# A nanobody interface with an Mrr domain protein

The target, a type IV restriction endonuclease Mrr domain-containing protein from Halorubraceae: MNEEQVTEAVEEYLEREGWTMFAVDYPTSGSGLRLHPNDREAGTKHSGSIVPDIVAHRDGTVLIVECKPHFDRHDARKLDEVAEGRYSDSLERRVYSTDVREVATALAFPKSDESSVEPELLSQIDSLLLVGDDSLVFEKEA

The starting nanobody: DVQLQASGGGSVQAGGSLRLSCVASQNISDLKWTGWYRQVPGSQRERVALIRKGVPIYAGSVEGRFTISRDNAKNSIYLQMNNLKPEDSAVYYCRAGRFKEYWGQGTQVTVSS

The two are predicted to dock like this:
Amino acid sequence: MNEEQVTEAVEEYLEREGWTMFAVDYPTSGSGLRLHPNDREAGTKHSGSIVPDIVAHRDGTVLIVECKPHFDRHDARKLDEVAEGRYSDSLERRVYSTDVREVATALAFPKSDESSVEPELLSQIDSLLLVGDDSLVFEKEA
Amino acid sequence: DVQLQASGGGSVQAGGSLRLSCVASQNISDLKWTGWYRQVPGSQRERVALIRKGVPIYAGSVEGRFTISRDNAKNSIYLQMNNLKPEDSAVYYCRAGRFKEYWGQGTQVTVSS
């Protein structure tokens, strides 16, 4: 399963679960949403702008998802910075309304790769979205 | 809006200890992340310690010497700083939020040789 297949499965799942897709970063669509670190540079000097694979909204929650063909420790670390509010100003400006009250984070990858997870890297991630057979998505708390 | 008031800074000899406190204007039980950052003049703020989902994370330079904690009943966030070194001298800021970030005004820590 490639990254695009993971992203497509997750997008379809999230739509069924009532999420509004604000951005989905497919190579062919170019519809990704670039987020910039907050002006006070909280979180350190090494952070730059990011383009998440999925930005979705439901009931005041913005969900940021990174989709990969395998568990990727760099994505886990990127989501740590998202989870601690590093991009909140950019999200507020780019996501449609003033009712954003929190950010949630998820990693998405094939269920067959679940055994490759490094649990210590998940402490700041809210959920995993595991893509199984027939593109069925299993959501579990991280 | 959440207002944060940091205190507990001061001057101390190397090897000494200080305890920083940060009092929030609202119930901190609703905040997802709380932490301490520090800044030397002319540099960017750097993360010292953070709690999210009950899990503390520390900068490598302070690990084993500093302990972050929070007390929801007192709406307070603490940083216990032990075995202080001159390079720990900085203005220390508390930071917290659920989505938007809120910063305290800072408290000066000065460590002499």

The site spans helical target residues such as Ala83, Glu84 and Glu92, a strand bearing Glu102 and Val103, and loops around Asn38 and Asp126. Residues are numbered sequentially along each chain, not by an antibody scheme.

All structures and outcomes here are computed predictions, not laboratory measurements. Each variant mutates the nanobody and is compared with the parent sequence, the best design up to that point.

## CDR1 beside the target's Ala83

The first variant changes Trp33 to Phe. The tryptophan hydrogen-bonds to the backbone of the target's Ala83 and rests against Glu84 and Gly85. As long as this mutation is included, the binder is predicted to fall far short of the parent sequence. No reliable binding arrangement emerges, perhaps because phenylalanine is smaller and lacks the indole NH.

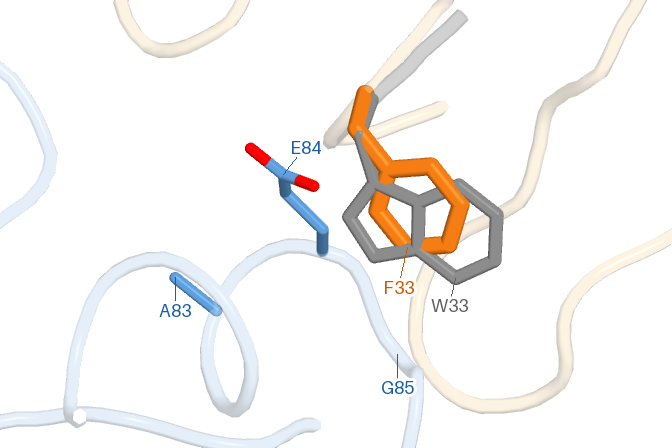
Trp33 to Phe beside Ala83, Glu84 and Gly85, with the old side chain gray, the new one orange and target residues blue. These views use one predicted model apiece and draw its polar contacts as dashes; the text goes by what most predictions agree on, which may be fewer bonds.

Trp33 to Tyr replaces the same indole and its contacts with a phenol. Predicted affinity is greatly diminished, and the complex is again uncertain. Tyrosine can donate a hydrogen bond, so tryptophan's size and geometry probably matter too.

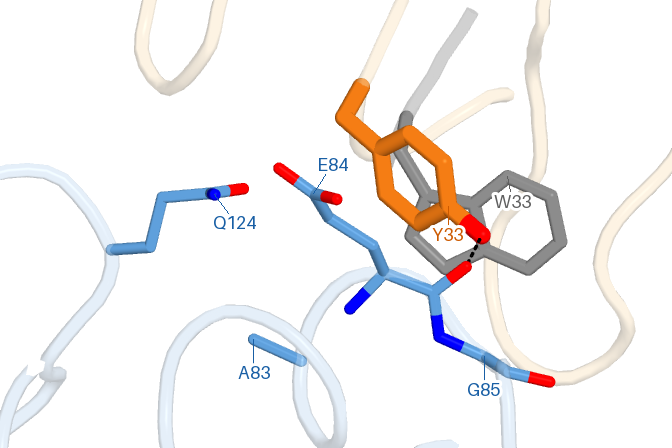
Trp33 to Tyr near the target's Ala83, Glu84, Gly85 and Gln124.

## CDR3 and CDR2 along the target's strands and loops

Phe99 to Gly removes a CDR3 ring nestled among the target's Ser88, Leu91, Glu92 and Val100 through Val103. Under this mutation, modelled binding is much worse. The nanobody has no dependable placement, suggesting that the ring is an anchor, although glycine may also loosen the loop.

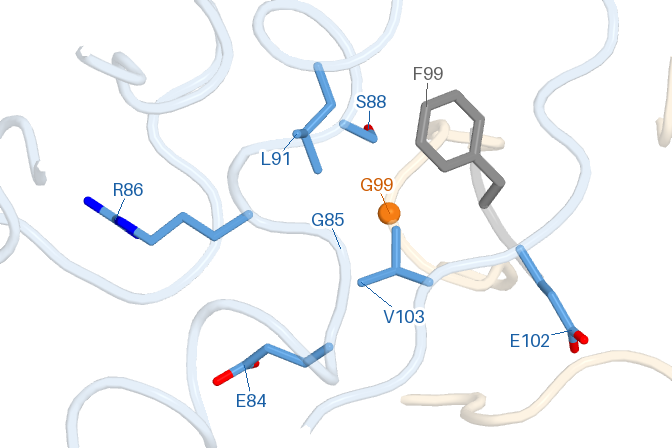
Phe99 to Gly, overlaid on the earlier design's pose, near the target's Ser88, Leu91, Glu102 and Val103.

Lys53 to Leu alters a CDR2 residue that hydrogen-bonds to the backbone of the target's Ile125. The resulting interface is predicted to be far less stable, with no well-defined arrangement. Leucine's side chain offers neither a hydrogen bond nor a positive charge, a likely handicap near the target's Asp126.

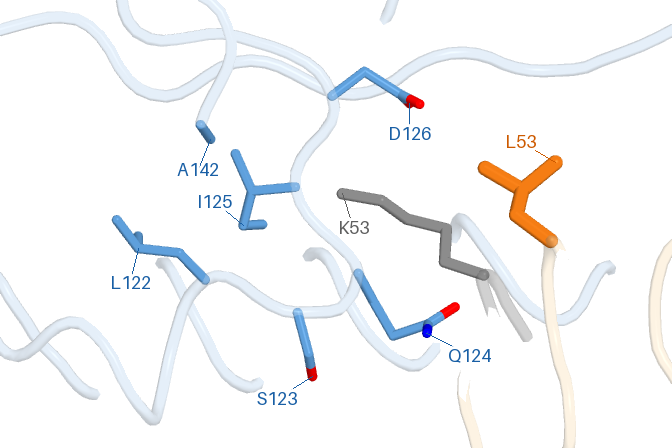
Lys53 to Leu near the target's Gln124, Ile125 and Asp126.

Arg98 to Phe replaces a CDR3 side chain that lies against the target's Glu102 and forms a salt bridge with it. Against the parent sequence, this variant likely loses on predicted binding. The nanobody docks differently, with Phe98 against the target's Trp19, Thr61, Leu63, Ala104 and Ser127. The salt bridge may help hold the original orientation.

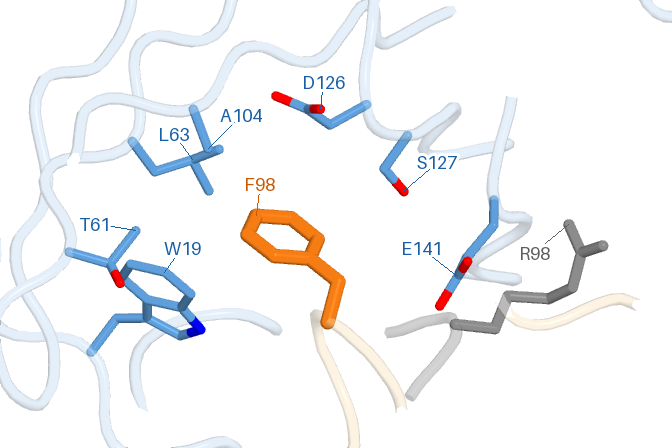
Arg98 to Phe, with the old binder overlaid on the variant's pose, near the target's Trp19, Leu63 and Ala104.

## Around the target's Glu84 and Arg86

One variant combines Ile28 to Val in CDR1 with Leu50 to Arg in CDR2. Ile28 has no steady target contact, while Leu50 leans on the target's Glu84. With both included, the binder is expected to outbind the parent sequence, and both carry forward.

Val28 still makes no steady contact, but Arg50 forms salt bridges with the target's Asp80 and Glu84. The nanobody's Arg47 and Arg95 gain bridges to Asp80 and Glu84 respectively, while its Lys32 loses Asp126 and its Arg52 loses Gln124. Charge pairing is a plausible explanation, though this variant cannot separate the two mutations.

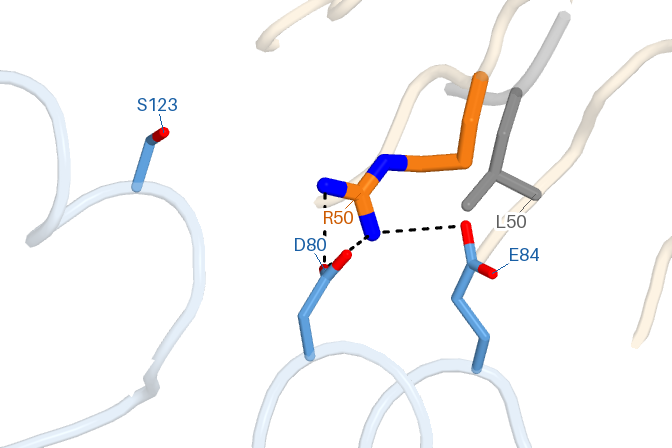
Leu50 to Arg near the target's Asp80, Glu84 and Ser123.

Glu101 to Gln neutralizes a CDR3 residue that touches and hydrogen-bonds to the target's Asn38. Computed affinity drops sharply. Gln101 lies against the target's Gly85 instead, and the nanobody's Trp103 loses contact with Arg40. Since the two side chains have similar shapes, the negative charge probably matters here, near the target's Arg86.

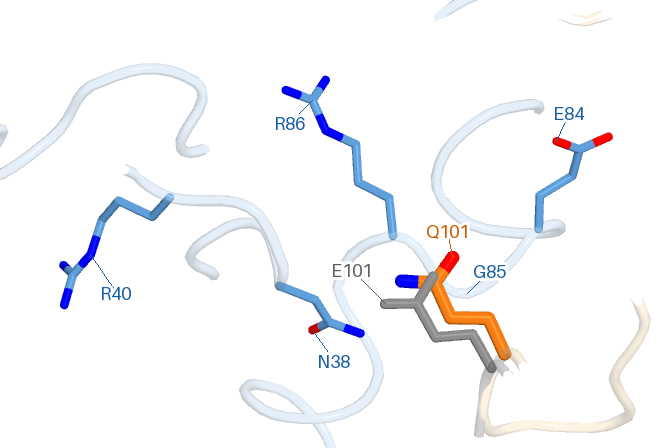
Glu101 to Gln near the target's Asn38, Arg40, Gly85 and Arg86.

Arg95 to Phe changes a CDR3 residue that binds the target's Glu84 through a salt bridge and a backbone hydrogen bond, while sitting close to its Arg86. Under this mutation, predicted binding is better, and Phe95 joins the parent sequence.

The ring lies against Glu84. The nanobody's Lys32 regains its bridge to Asp126, and its Trp33 trades a hydrogen bond to Ala83 for packing. Relief of repulsion from Arg86 may outweigh the lost polar bonds, especially as binder arginines 47 and 50 already pair with Glu84.

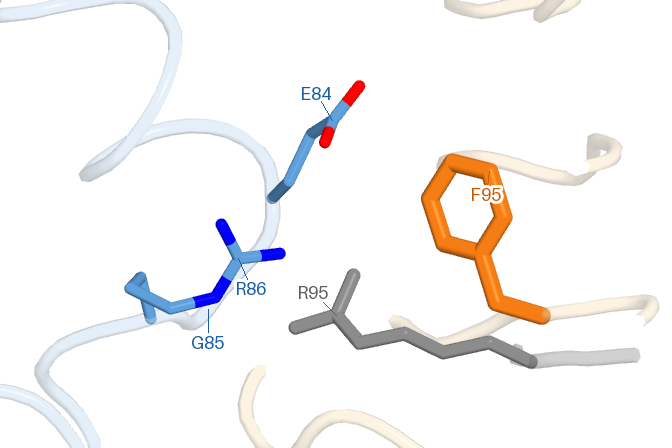
Arg95 to Phe near the target's Glu84, Gly85 and Arg86.

## CDR2 between the target's Ala83 and Asp126

Arg52 to Lys alters a residue that touches the target's Ala83, hydrogen-bonds to its backbone and forms a salt bridge with Asp126. The modelled interface is much less stable afterward. Lys52 keeps only the salt bridge, and the nanobody's Lys32 and Trp33 lose contact with Glu102 and Val103 respectively. Arginine's broad guanidinium group apparently links Ala83 and Asp126 in a way that a single amine cannot.

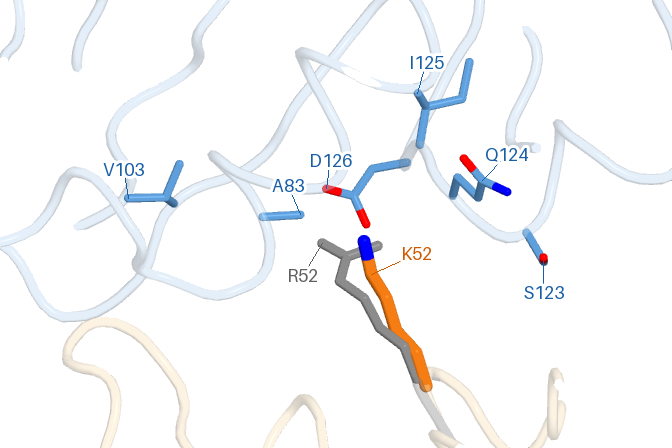
Arg52 to Lys near the target's Ala83, Val103 and Asp126.

## CDR3 facing the target's Glu92 and Asn38

Lys100 to Tyr replaces a salt bridge partner of the target's Glu92. This variant likely beats the parent sequence on predicted binding and takes its place. Tyr100 both hydrogen-bonds to Glu92 and rests against it. The nanobody's Trp33 gains a hydrogen bond to the target backbone at Glu84, as does its Lys53 at Ile125 and Ala142. A ring with a polar tip may seat the loop more firmly than flexible lysine.

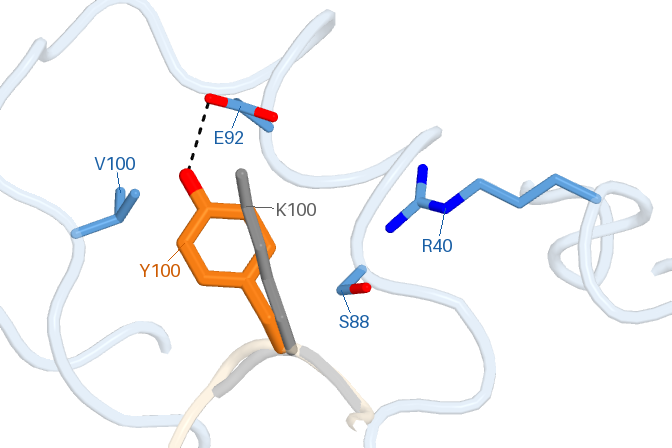
Lys100 to Tyr near the target's Ser88, Glu92 and Val100.

Tyr100 to Arg exchanges that ring and its hydrogen bond for a positive charge. With it included, the binder is expected to underperform the parent sequence. Arg100 forms a salt bridge with Glu92, but the packing there disappears, as do the binder's backbone-directed bonds to Glu84 and Ile125. As with lysine, charge seems worth less here than tyrosine's fit.

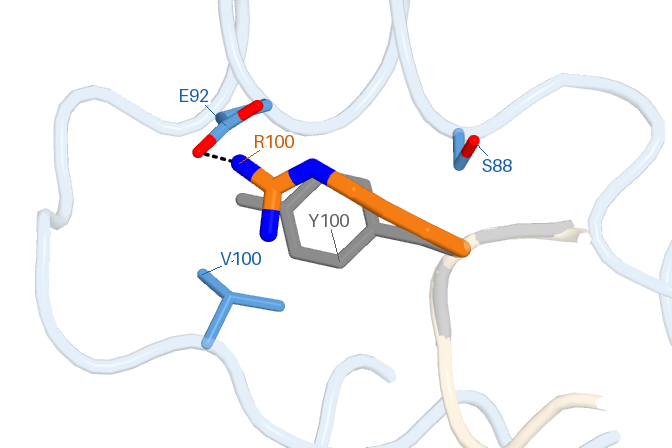
Tyr100 to Arg near the target's Ser88, Glu92 and Val100.

Glu101 to His changes a residue that now forms a salt bridge with the target's Arg86, besides bonding to Asn38 and touching Gly85. Predicted affinity is severely diminished, and no trustworthy arrangement appears. Like glutamine, histidine lacks the negative charge this position seems to need.

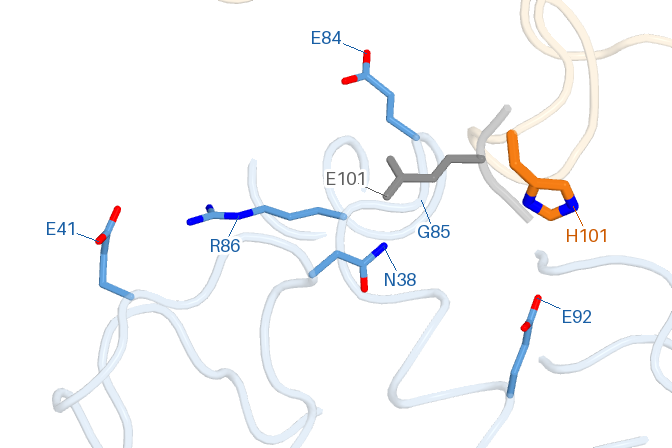
Glu101 to His near the target's Asn38, Gly85 and Arg86.

Tyr100 to Ile puts a branched hydrocarbon in place of the phenol that meets the target's Glu92. Under this mutation, computed binding is far worse, and the nanobody's placement is uncertain. Unlike lysine, arginine or tyrosine, isoleucine has no polar group to offer Glu92, which may explain the size of the loss.

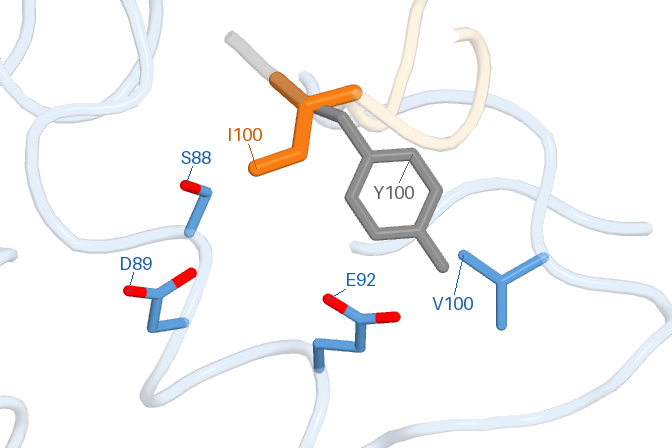
Tyr100 to Ile near the target's Ser88, Asp89 and Glu92.

## CDR2 beside the target's Ser123

Ile57 to Thr alters a residue that only grazes the target's Ser123. The interface is plausibly more stable in the prediction, and Thr57 is kept. It too merely brushes Ser123, so its own contacts do not explain the gain. Nearby, the nanobody's Arg50 gains a hydrogen bond to Ser123 and its Arg52 touches Gln124 again, while its Val55 leaves Ser123 and its Tyr37 loses a bond to Arg86.

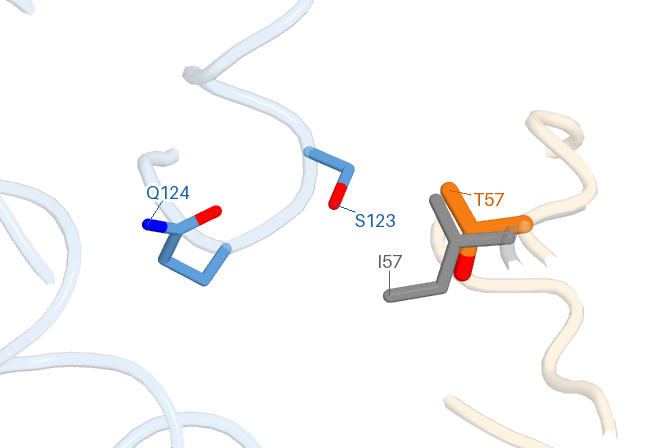
Ile57 to Thr near the target's Ser123 and Gln124.

Arg50 to Ile replaces a side chain that forms salt bridges with the target's Asp80 and Glu84 and hydrogen-bonds to Ser123. Against the parent sequence, it likely loses on predicted binding. Ile50 only rests against Glu84, as leucine did, and new framework contacts with the target's Thr44 do not appear to compensate. This supports a contribution from Arg50 in the earlier double mutation.

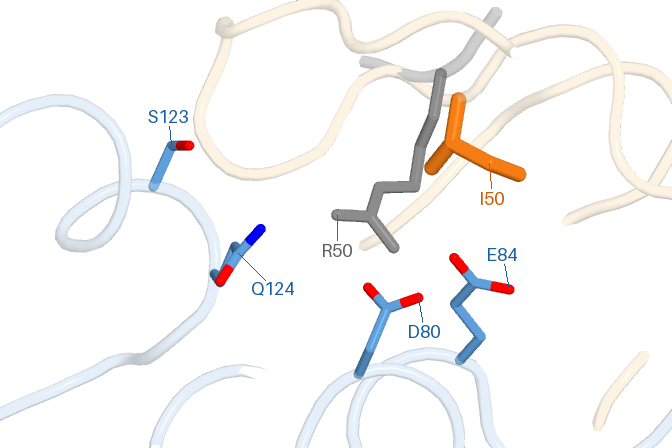
Arg50 to Ile near the target's Asp80, Glu84 and Ser123.

## What the target wants from a binder

The best design carries Val28, Arg50, Thr57, Phe95 and Tyr100. It is predicted to bind far better than the starting nanobody, with a confidently modelled interface.

Its sequence is: DVQLQASGGGSVQAGGSLRLSCVASQNVSDLKWTGWYRQVPGSQRERVARIRKGVPTYAGSVEGRFTISRDNAKNSIYLQMNNLKPEDSAVYYCFAGRFYEYWGQGTQVTVSS

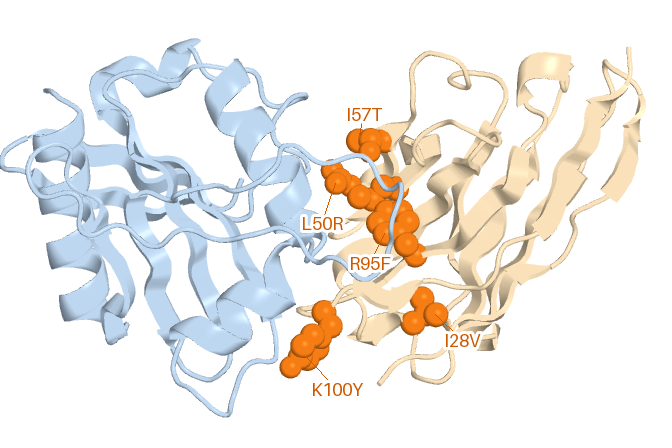
The final complex, with the target pale blue, the binder pale orange and side chains that differ from the start as orange spheres.

The predictions favor positive binder residues facing the target's acidic groups: Arg50 at Asp80 and Glu84, Arg52 and Lys53 near Asp126, and Arg98 at Glu102. Binder residues Lys32 and Arg47 also form salt bridges, though neither is varied. Near the target's Arg86 the preference changes, favoring negative Glu101 and neutral Phe95.

Aromatic side chains supply the close fit, with Trp33 against the target's Ala83 through Gly85, Phe99 between Leu91 and Val103, and Tyr100 reaching Glu92 with its hydroxyl. Threonine is preferred to isoleucine at the peripheral position 57.

The predictions disfavor shrinking Trp33 or Phe99, neutralizing Glu101, and placing the tested nonpolar residues at binder positions 50, 53, 98 or 100. Even the conservative Arg52 to Lys is costly in the models, so a matching charge appears to need a matching shape.